Designing a nanobody against 8-oxo-dGTP diphosphatase

The target is an 8-oxo-dGTP diphosphatase from a viral metagenome.

Target sequence: MKVACGIMFDNANKILMGLRSDKGQNPNFWEFPGGKCEANETLEDCLHREWMEELNLKIKIEKLLHVSKSEDIECYFFIGKILDLGNLHVNVHQYVSFYDIEQLNQIRLFEDDRNIIPLLKN

Starting nanobody, numbered sequentially along the chain: EVQLQESGGGLVQAGGSLRLSCAASGSISSYNLVGWYRQAPGKQREVVAVINSGGNTNYVDSVKGRFTISRDNAKNTVYLQMNSLKPEDTAVYYCNVFDVYGGGTDEWGKGTLVTVSS

Backbone model:
Amino acid sequence: MKVACGIMFDNANKILMGLRSDKGQNPNFWEFPGGKCEANETLEDCLHREWMEELNLKIKIEKLLHVSKSEDIECYFFIGKILDLGNLHVNVHQYVSFYDIEQLNQIRLFEDDRNIIPLLKN
Amino acid sequence: EVQLQESGGGLVQAGGSLRLSCAASGSISSYNLVGWYRQAPGKQREVVAVINSGGNTNYVDSVKGRFTISRDNAKNTVYLQMNSLKPEDTAVYYCNVFDVYGGGTDEWGKGTLVTVSS
Repeated sequence: MKVACGIMFDNANKILMGLRSDKGQNPNFWEFPGGKCEANETLEDCLHREWMEELNLKIKIEKLLHVSKSEDIECYFFIGKILDLGNLHVNVHQYVSFYDIEQLNQIRLFEDDRNIIPLLKN
Repeated sequence: EVQLQESGGGLVQAGGSLRLSCAASGSISSYNLVGWYRQAPGKQREVVAVINSGGNTNYVDSVKGRFTISRDNAKNTVYLQMNSLKPEDTAVYYCNVFDVYGGGTDEWGKGTLVTVSS
């Protein structure tokens, strides 16, 4: 199963993170928003679709940064930018927040997501 | 803007080694992410390895333990040491420099072909 995740910066170079629902699998972790890739879509198309569905946000995908593999799940981490925050609507997550890189070390993340933080530092 | 030139590609038997070099025409110290990407025939370009300015690295799982990325900012050069090569490593390898904070601008090399025969 392939999952696309977005490390997306706002105009102040902060990263948008979503707090997962308190129900379902792996509740109450902060994540780089994304979702499962559907049949016959590219990973980039998947990420665009998931960010529209979950957040109502258009993004510019710059490049693939990292792929992590856990059991039968492959997570594709893309880096890019949010084009306009004016339409932000939180449809899936409990909350979203914008973090500086250093603040990411202080929130509850999946191990694979936490392993990305060193790559993002200057 | 810098220009990147890869070298060190070629034909090699499975199990062999190659070292790729990427020479930049100017300073790469301002690009916090430097990497190697590859594209096999009929496939999309994929990330192989990245290294940041502090020396932190990540690799795609299929090359972990076999490939090593390094950067020498003083020489404006990026390297990829490829050991224990497999036929599935056959691809055009591209060097990339990327500024995460500078609006997402990047520069790509023209690529060097690596062919691994069985």

All structures and binding effects here come from computation rather than measurement.

1. What does F98N do in the binder's CDR3? It is predicted to be very harmful. F98 lies against the target's strand residues E62, K63 and I79, whereas the asparagine candidate has no reliable binding pose. A small amide probably cannot replace the ring's broad nonpolar surface.

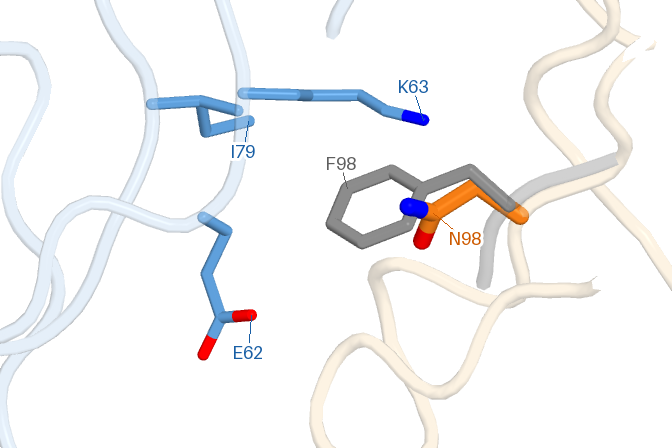
F98N overlaid on the parent's pose near target E62, K63 and I79, with the old side chain gray, the new one orange and target residues blue. The close-ups each come from a single predicted structure, whose polar contacts are dashed; the description keeps to bonds found in a majority of the models.

2. How does L33G, in CDR1, fare? This edit is predicted to be severely harmful. L33 touches target L65 on a strand and L119 on a helix. Glycine leaves no side chain to span these leucines, which may explain why the model cannot place the candidate with confidence.

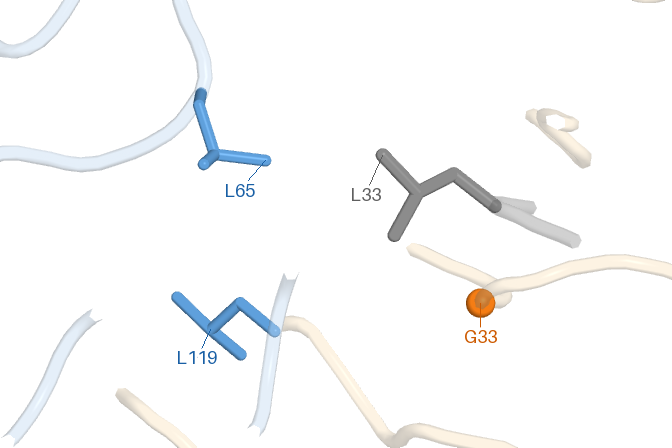
L33G beside target L65 and L119.

3. What happens when T57Y in CDR2 is combined with N96I in CDR3? The pair is predicted to be very harmful. T57 only grazes target L119, while N96 hydrogen-bonds to target K63, which isoleucine's side chain cannot do. That loss could explain the uncertain pose, but the added tyrosine may also contribute.

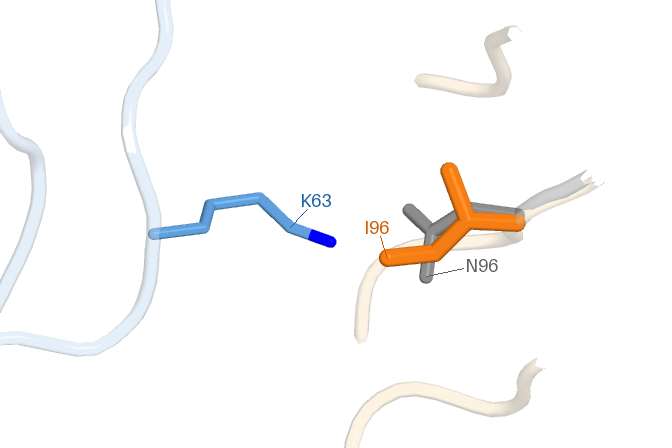
N96I overlaid on the parent's pose near target K63.

4. Does N52S, in CDR2, make a difference? It is predicted to be harmless. The hydrogen bond from N52 to the backbone of target P118 gives way to contact between serine and target L119. A small polar residue seems acceptable beside this helix, but with no clear gain the parent sequence keeps N52.

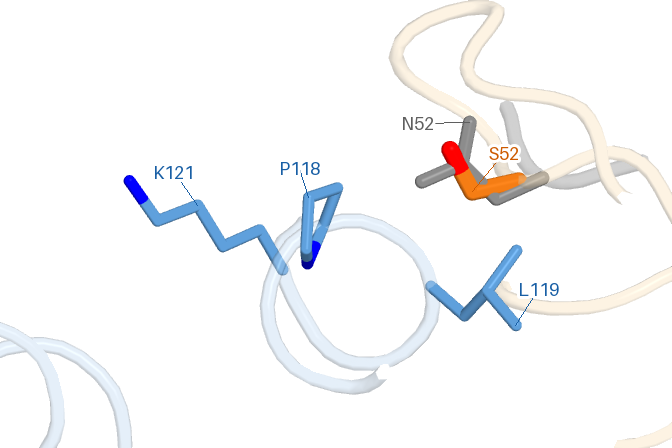
N52S among target P118, L119 and K121.

5. What about N96W by itself? The edit is predicted to be highly harmful. Asparagine's hydrogen bond to target K63 is lost, and no dependable pose emerges. Tryptophan is bulky and has no side-chain oxygen to offer the lysine, so both size and chemistry may count against it.

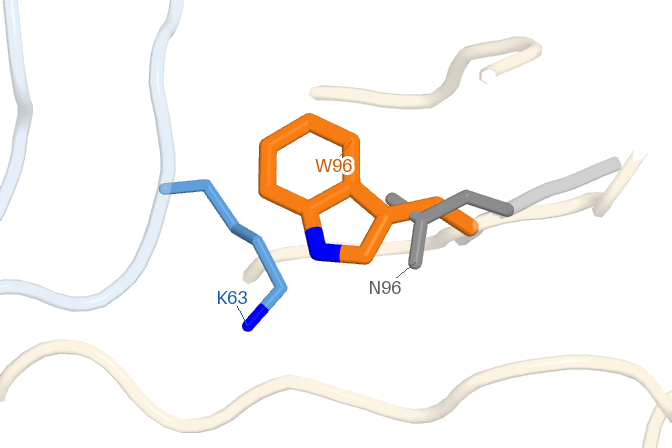
N96W next to target K63.

6. What comes of putting two acids into CDR3, G103D and G104E? Together they are predicted to be harmless. Both glycines brush target E62 and K81; afterwards D103 just reaches K81 and E104 makes no lasting contact. Neither acid forms a salt bridge, and the parent sequence stays.

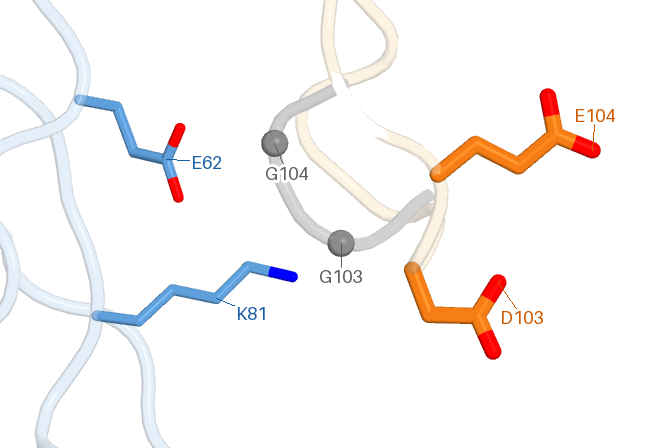
G103D and G104E near target E62 and K81.

7. How does the binder take N32Y in CDR1 together with G103E in CDR3? This candidate is predicted to be harmful, and its pose is uncertain. In the parent sequence, N32 skims target L119 through N122, and G103 skims target E62 and K81. Larger side chains might crowd either spot, but such faint contacts do not reveal which edit matters.

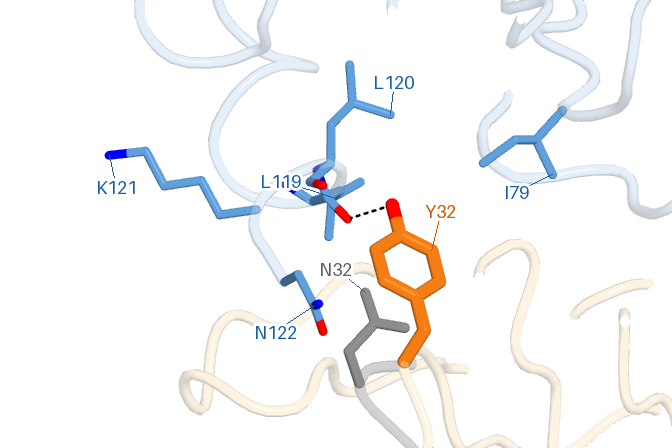
N32Y with target I79, L119, L120, K121 and N122.

8. Does Y59H, in CDR2, change the picture? The swap is predicted to be harmless. Tyrosine and histidine each make only glancing contact with target H66, so the choice of ring seems to matter little here. The edit is not kept.

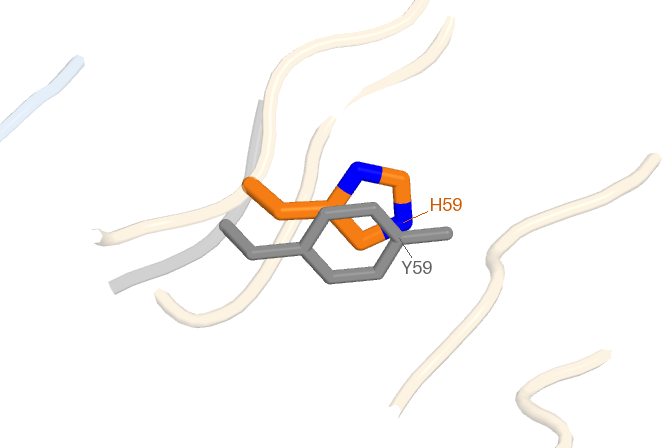
Y59H, with no target residue near enough to be drawn.

9. What is the effect of V100R in CDR3? It is predicted to be strongly harmful. V100 rests on target F9 and I79, a hydrophobic patch on the strands, and with arginine no convincing pose is found. A long, charged side chain is probably a poor partner for this surface.

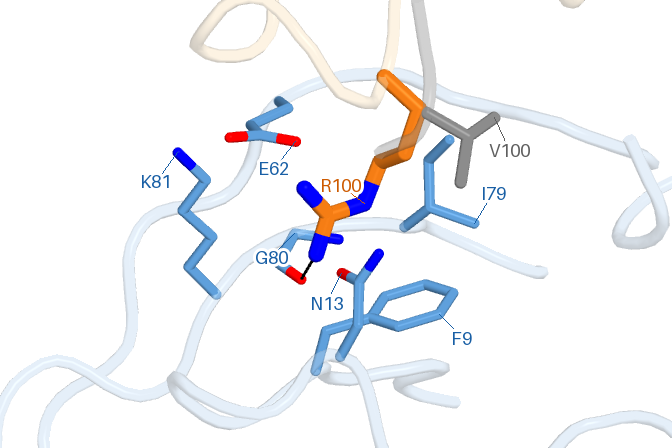
V100R among target F9, N13, E62, I79, G80 and K81.

10. Where do V50D and N52T, both in CDR2, lead? They are predicted to be very harmful, leaving the pose unresolved. In the parent sequence, V50 sits against target L119 and N52 bonds to the backbone of target P118. Burying a charge against leucine is a plausible cause, though threonine's share cannot be separated out.

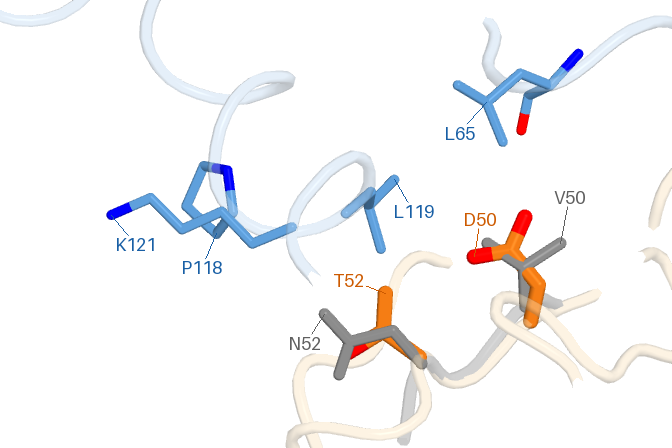
V50D and N52T overlaid on the parent's pose near target L65, P118, L119 and K121.

11. And N52M alone? Methionine is predicted to be severely harmful. It cannot reproduce asparagine's hydrogen bond to the target P118 backbone, and the candidate has no trustworthy pose. Serine also gives up that bond at no clear cost, so methionine's length or nonpolar character is the likelier problem.

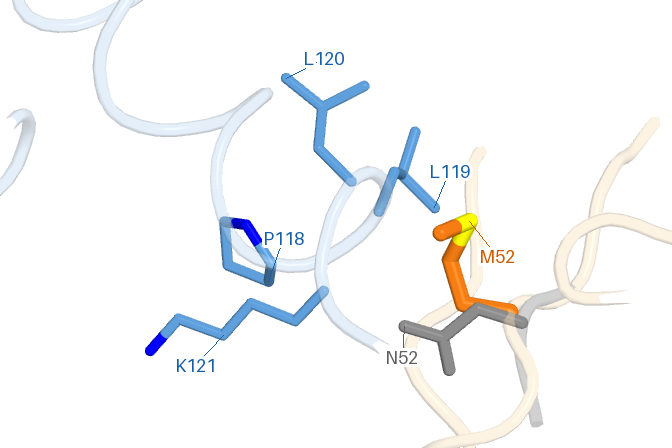
N52M overlaid on the parent's pose near target P118, L119, L120 and K121.

12. What does G104F bring to CDR3? It is predicted to be very helpful. Where glycine barely reaches target E62 and K81, phenylalanine nestles against F9, E62, I79, G80 and K81. The ring appears to cover a partly hydrophobic surface that neither glycine nor glutamate uses. Elsewhere, binder Y101 gains packing against target L120, while binder N58 loses its hydrogen bond to target H66. This candidate becomes the parent sequence.

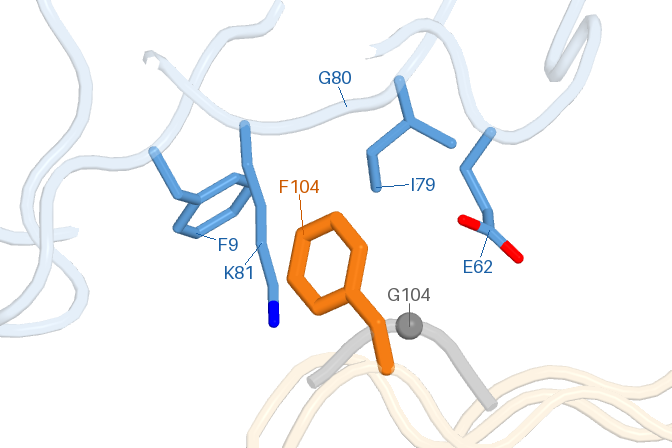
G104F with target F9, E62, I79, G80 and K81.

13. How do N52D in CDR2 and V97W in CDR3 fare together? The combination is predicted to be highly harmful, with no reliable pose. N52 now touches target L119 as well as bonding to the P118 backbone, and aspartate lacks its amide hydrogen-bond donor. V97 has no steady target contact, but tryptophan could disturb the binder's own structure. Either edit might be responsible.

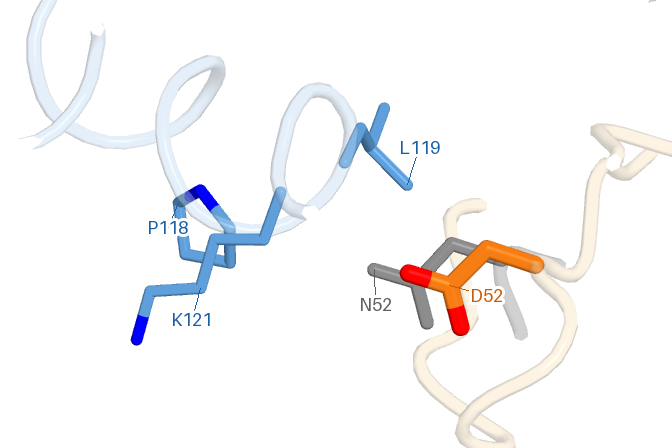
N52D overlaid on the parent's pose near target P118, L119 and K121.

14. What follows from N58A in CDR2? The edit is predicted to be helpful. Alanine touches target H66 and L119 just as asparagine does, while binder L33 picks up packing against target L65, and framework V47 against target H66. With its hydrogen bond already gone, the amide may have been hindering a closer fit. A58 joins the parent sequence.

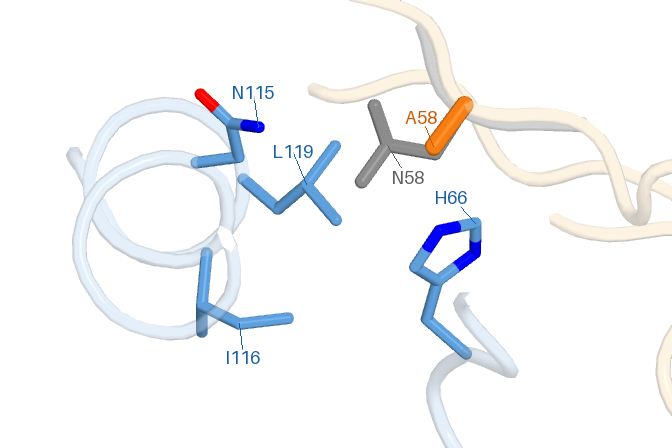
N58A near target H66, N115, I116 and L119.

15. What about F98Y, which adds a hydroxyl to the CDR3 ring? It is predicted to be very harmful. Tyrosine meets the same target residues as phenylalanine, E62, K63 and I79, so the contacts do not explain the drop. Perhaps the hydroxyl lacks room or a bonding partner. F98 stays.

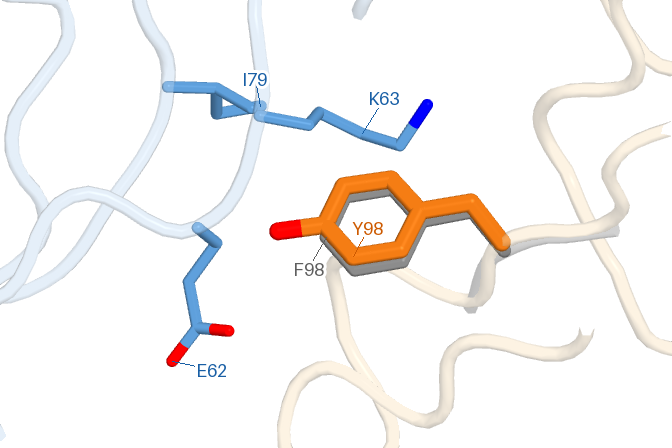
F98Y against target E62, K63 and I79.

16. Does T105S, in CDR3, matter? It is predicted to be harmless. Neither threonine nor serine stays in contact with the target, so removing a methyl group probably leaves the interface as it is. The parent sequence retains T105.

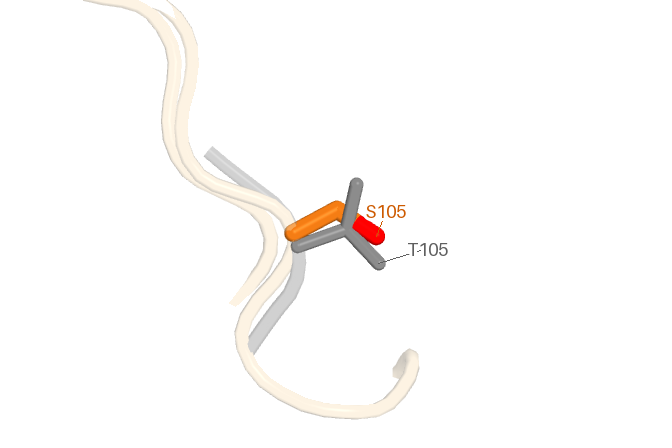
T105S, with no target residue within drawing range.

17. What do N96D and V100L do together in CDR3? The pair is predicted to be helpful. Aspartate turns the hydrogen bond with target K63 into a salt bridge. Leucine keeps valine's contacts with target F9 and I79 and also reaches L120. Both suit their surroundings, one pairing charges and the other extending hydrophobic contact, but neither can be credited alone. Both are carried forward.

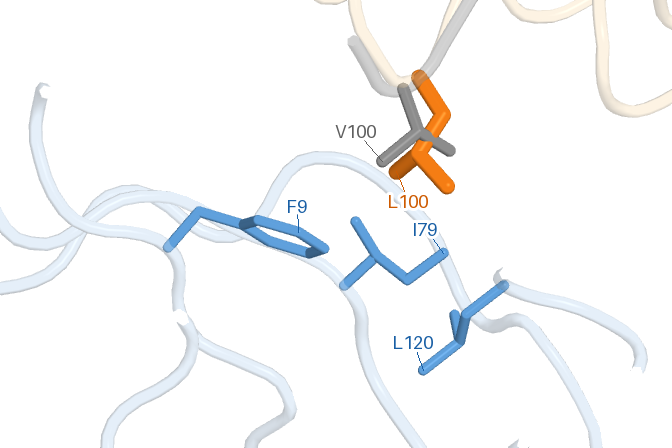
V100L with target F9, I79 and L120.

The best design carries N58A, N96D, V100L and G104F. It has a confidently modelled interface and is predicted to bind far better than the starting nanobody.

Final sequence: EVQLQESGGGLVQAGGSLRLSCAASGSISSYNLVGWYRQAPGKQREVVAVINSGGNTAYVDSVKGRFTISRDNAKNTVYLQMNSLKPEDTAVYYCDVFDLYGGFTDEWGKGTLVTVSS

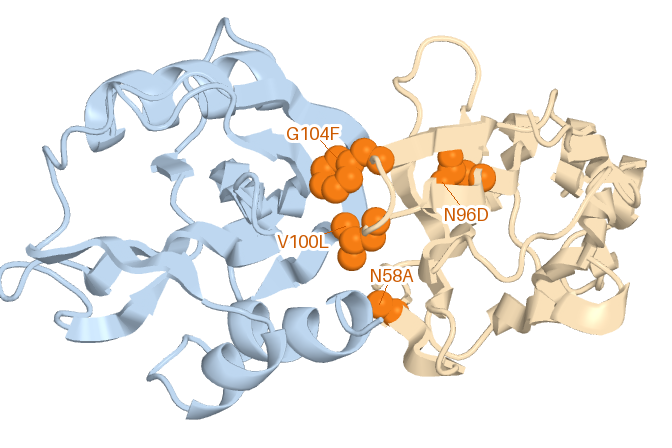
The final complex, with the target pale blue, the binder pale orange and the side chains that differ from the start as orange spheres.

Against this target, the predictions favor hydrophobic cover on two patches. Around target F9 and I79, they favor phenylalanine at binder positions 98 and 104 and an aliphatic residue such as leucine at 100. Around target L65, H66 and L119, they favor the binder's nonpolar L33, V47 and V50, with a small alanine at 58.

Polar contacts complete the modelled interface. Target K63 suits a compact, oxygen-bearing side chain at binder position 96, and forms salt bridges with both D96 and D106 in the final design. Binder position 52 suits asparagine or serine, with N52 bonding to the target backbone at P118 and K121. Binder Y37 and Y101 bond to the target backbone at L64 and L120, respectively.

The predictions argue against glycine at binder position 33, methionine at 52, tryptophan at 96, asparagine or even tyrosine at 98, and arginine at 100. Aspartate at 50 and isoleucine at 96 are also suspect, though each is tried only alongside another edit.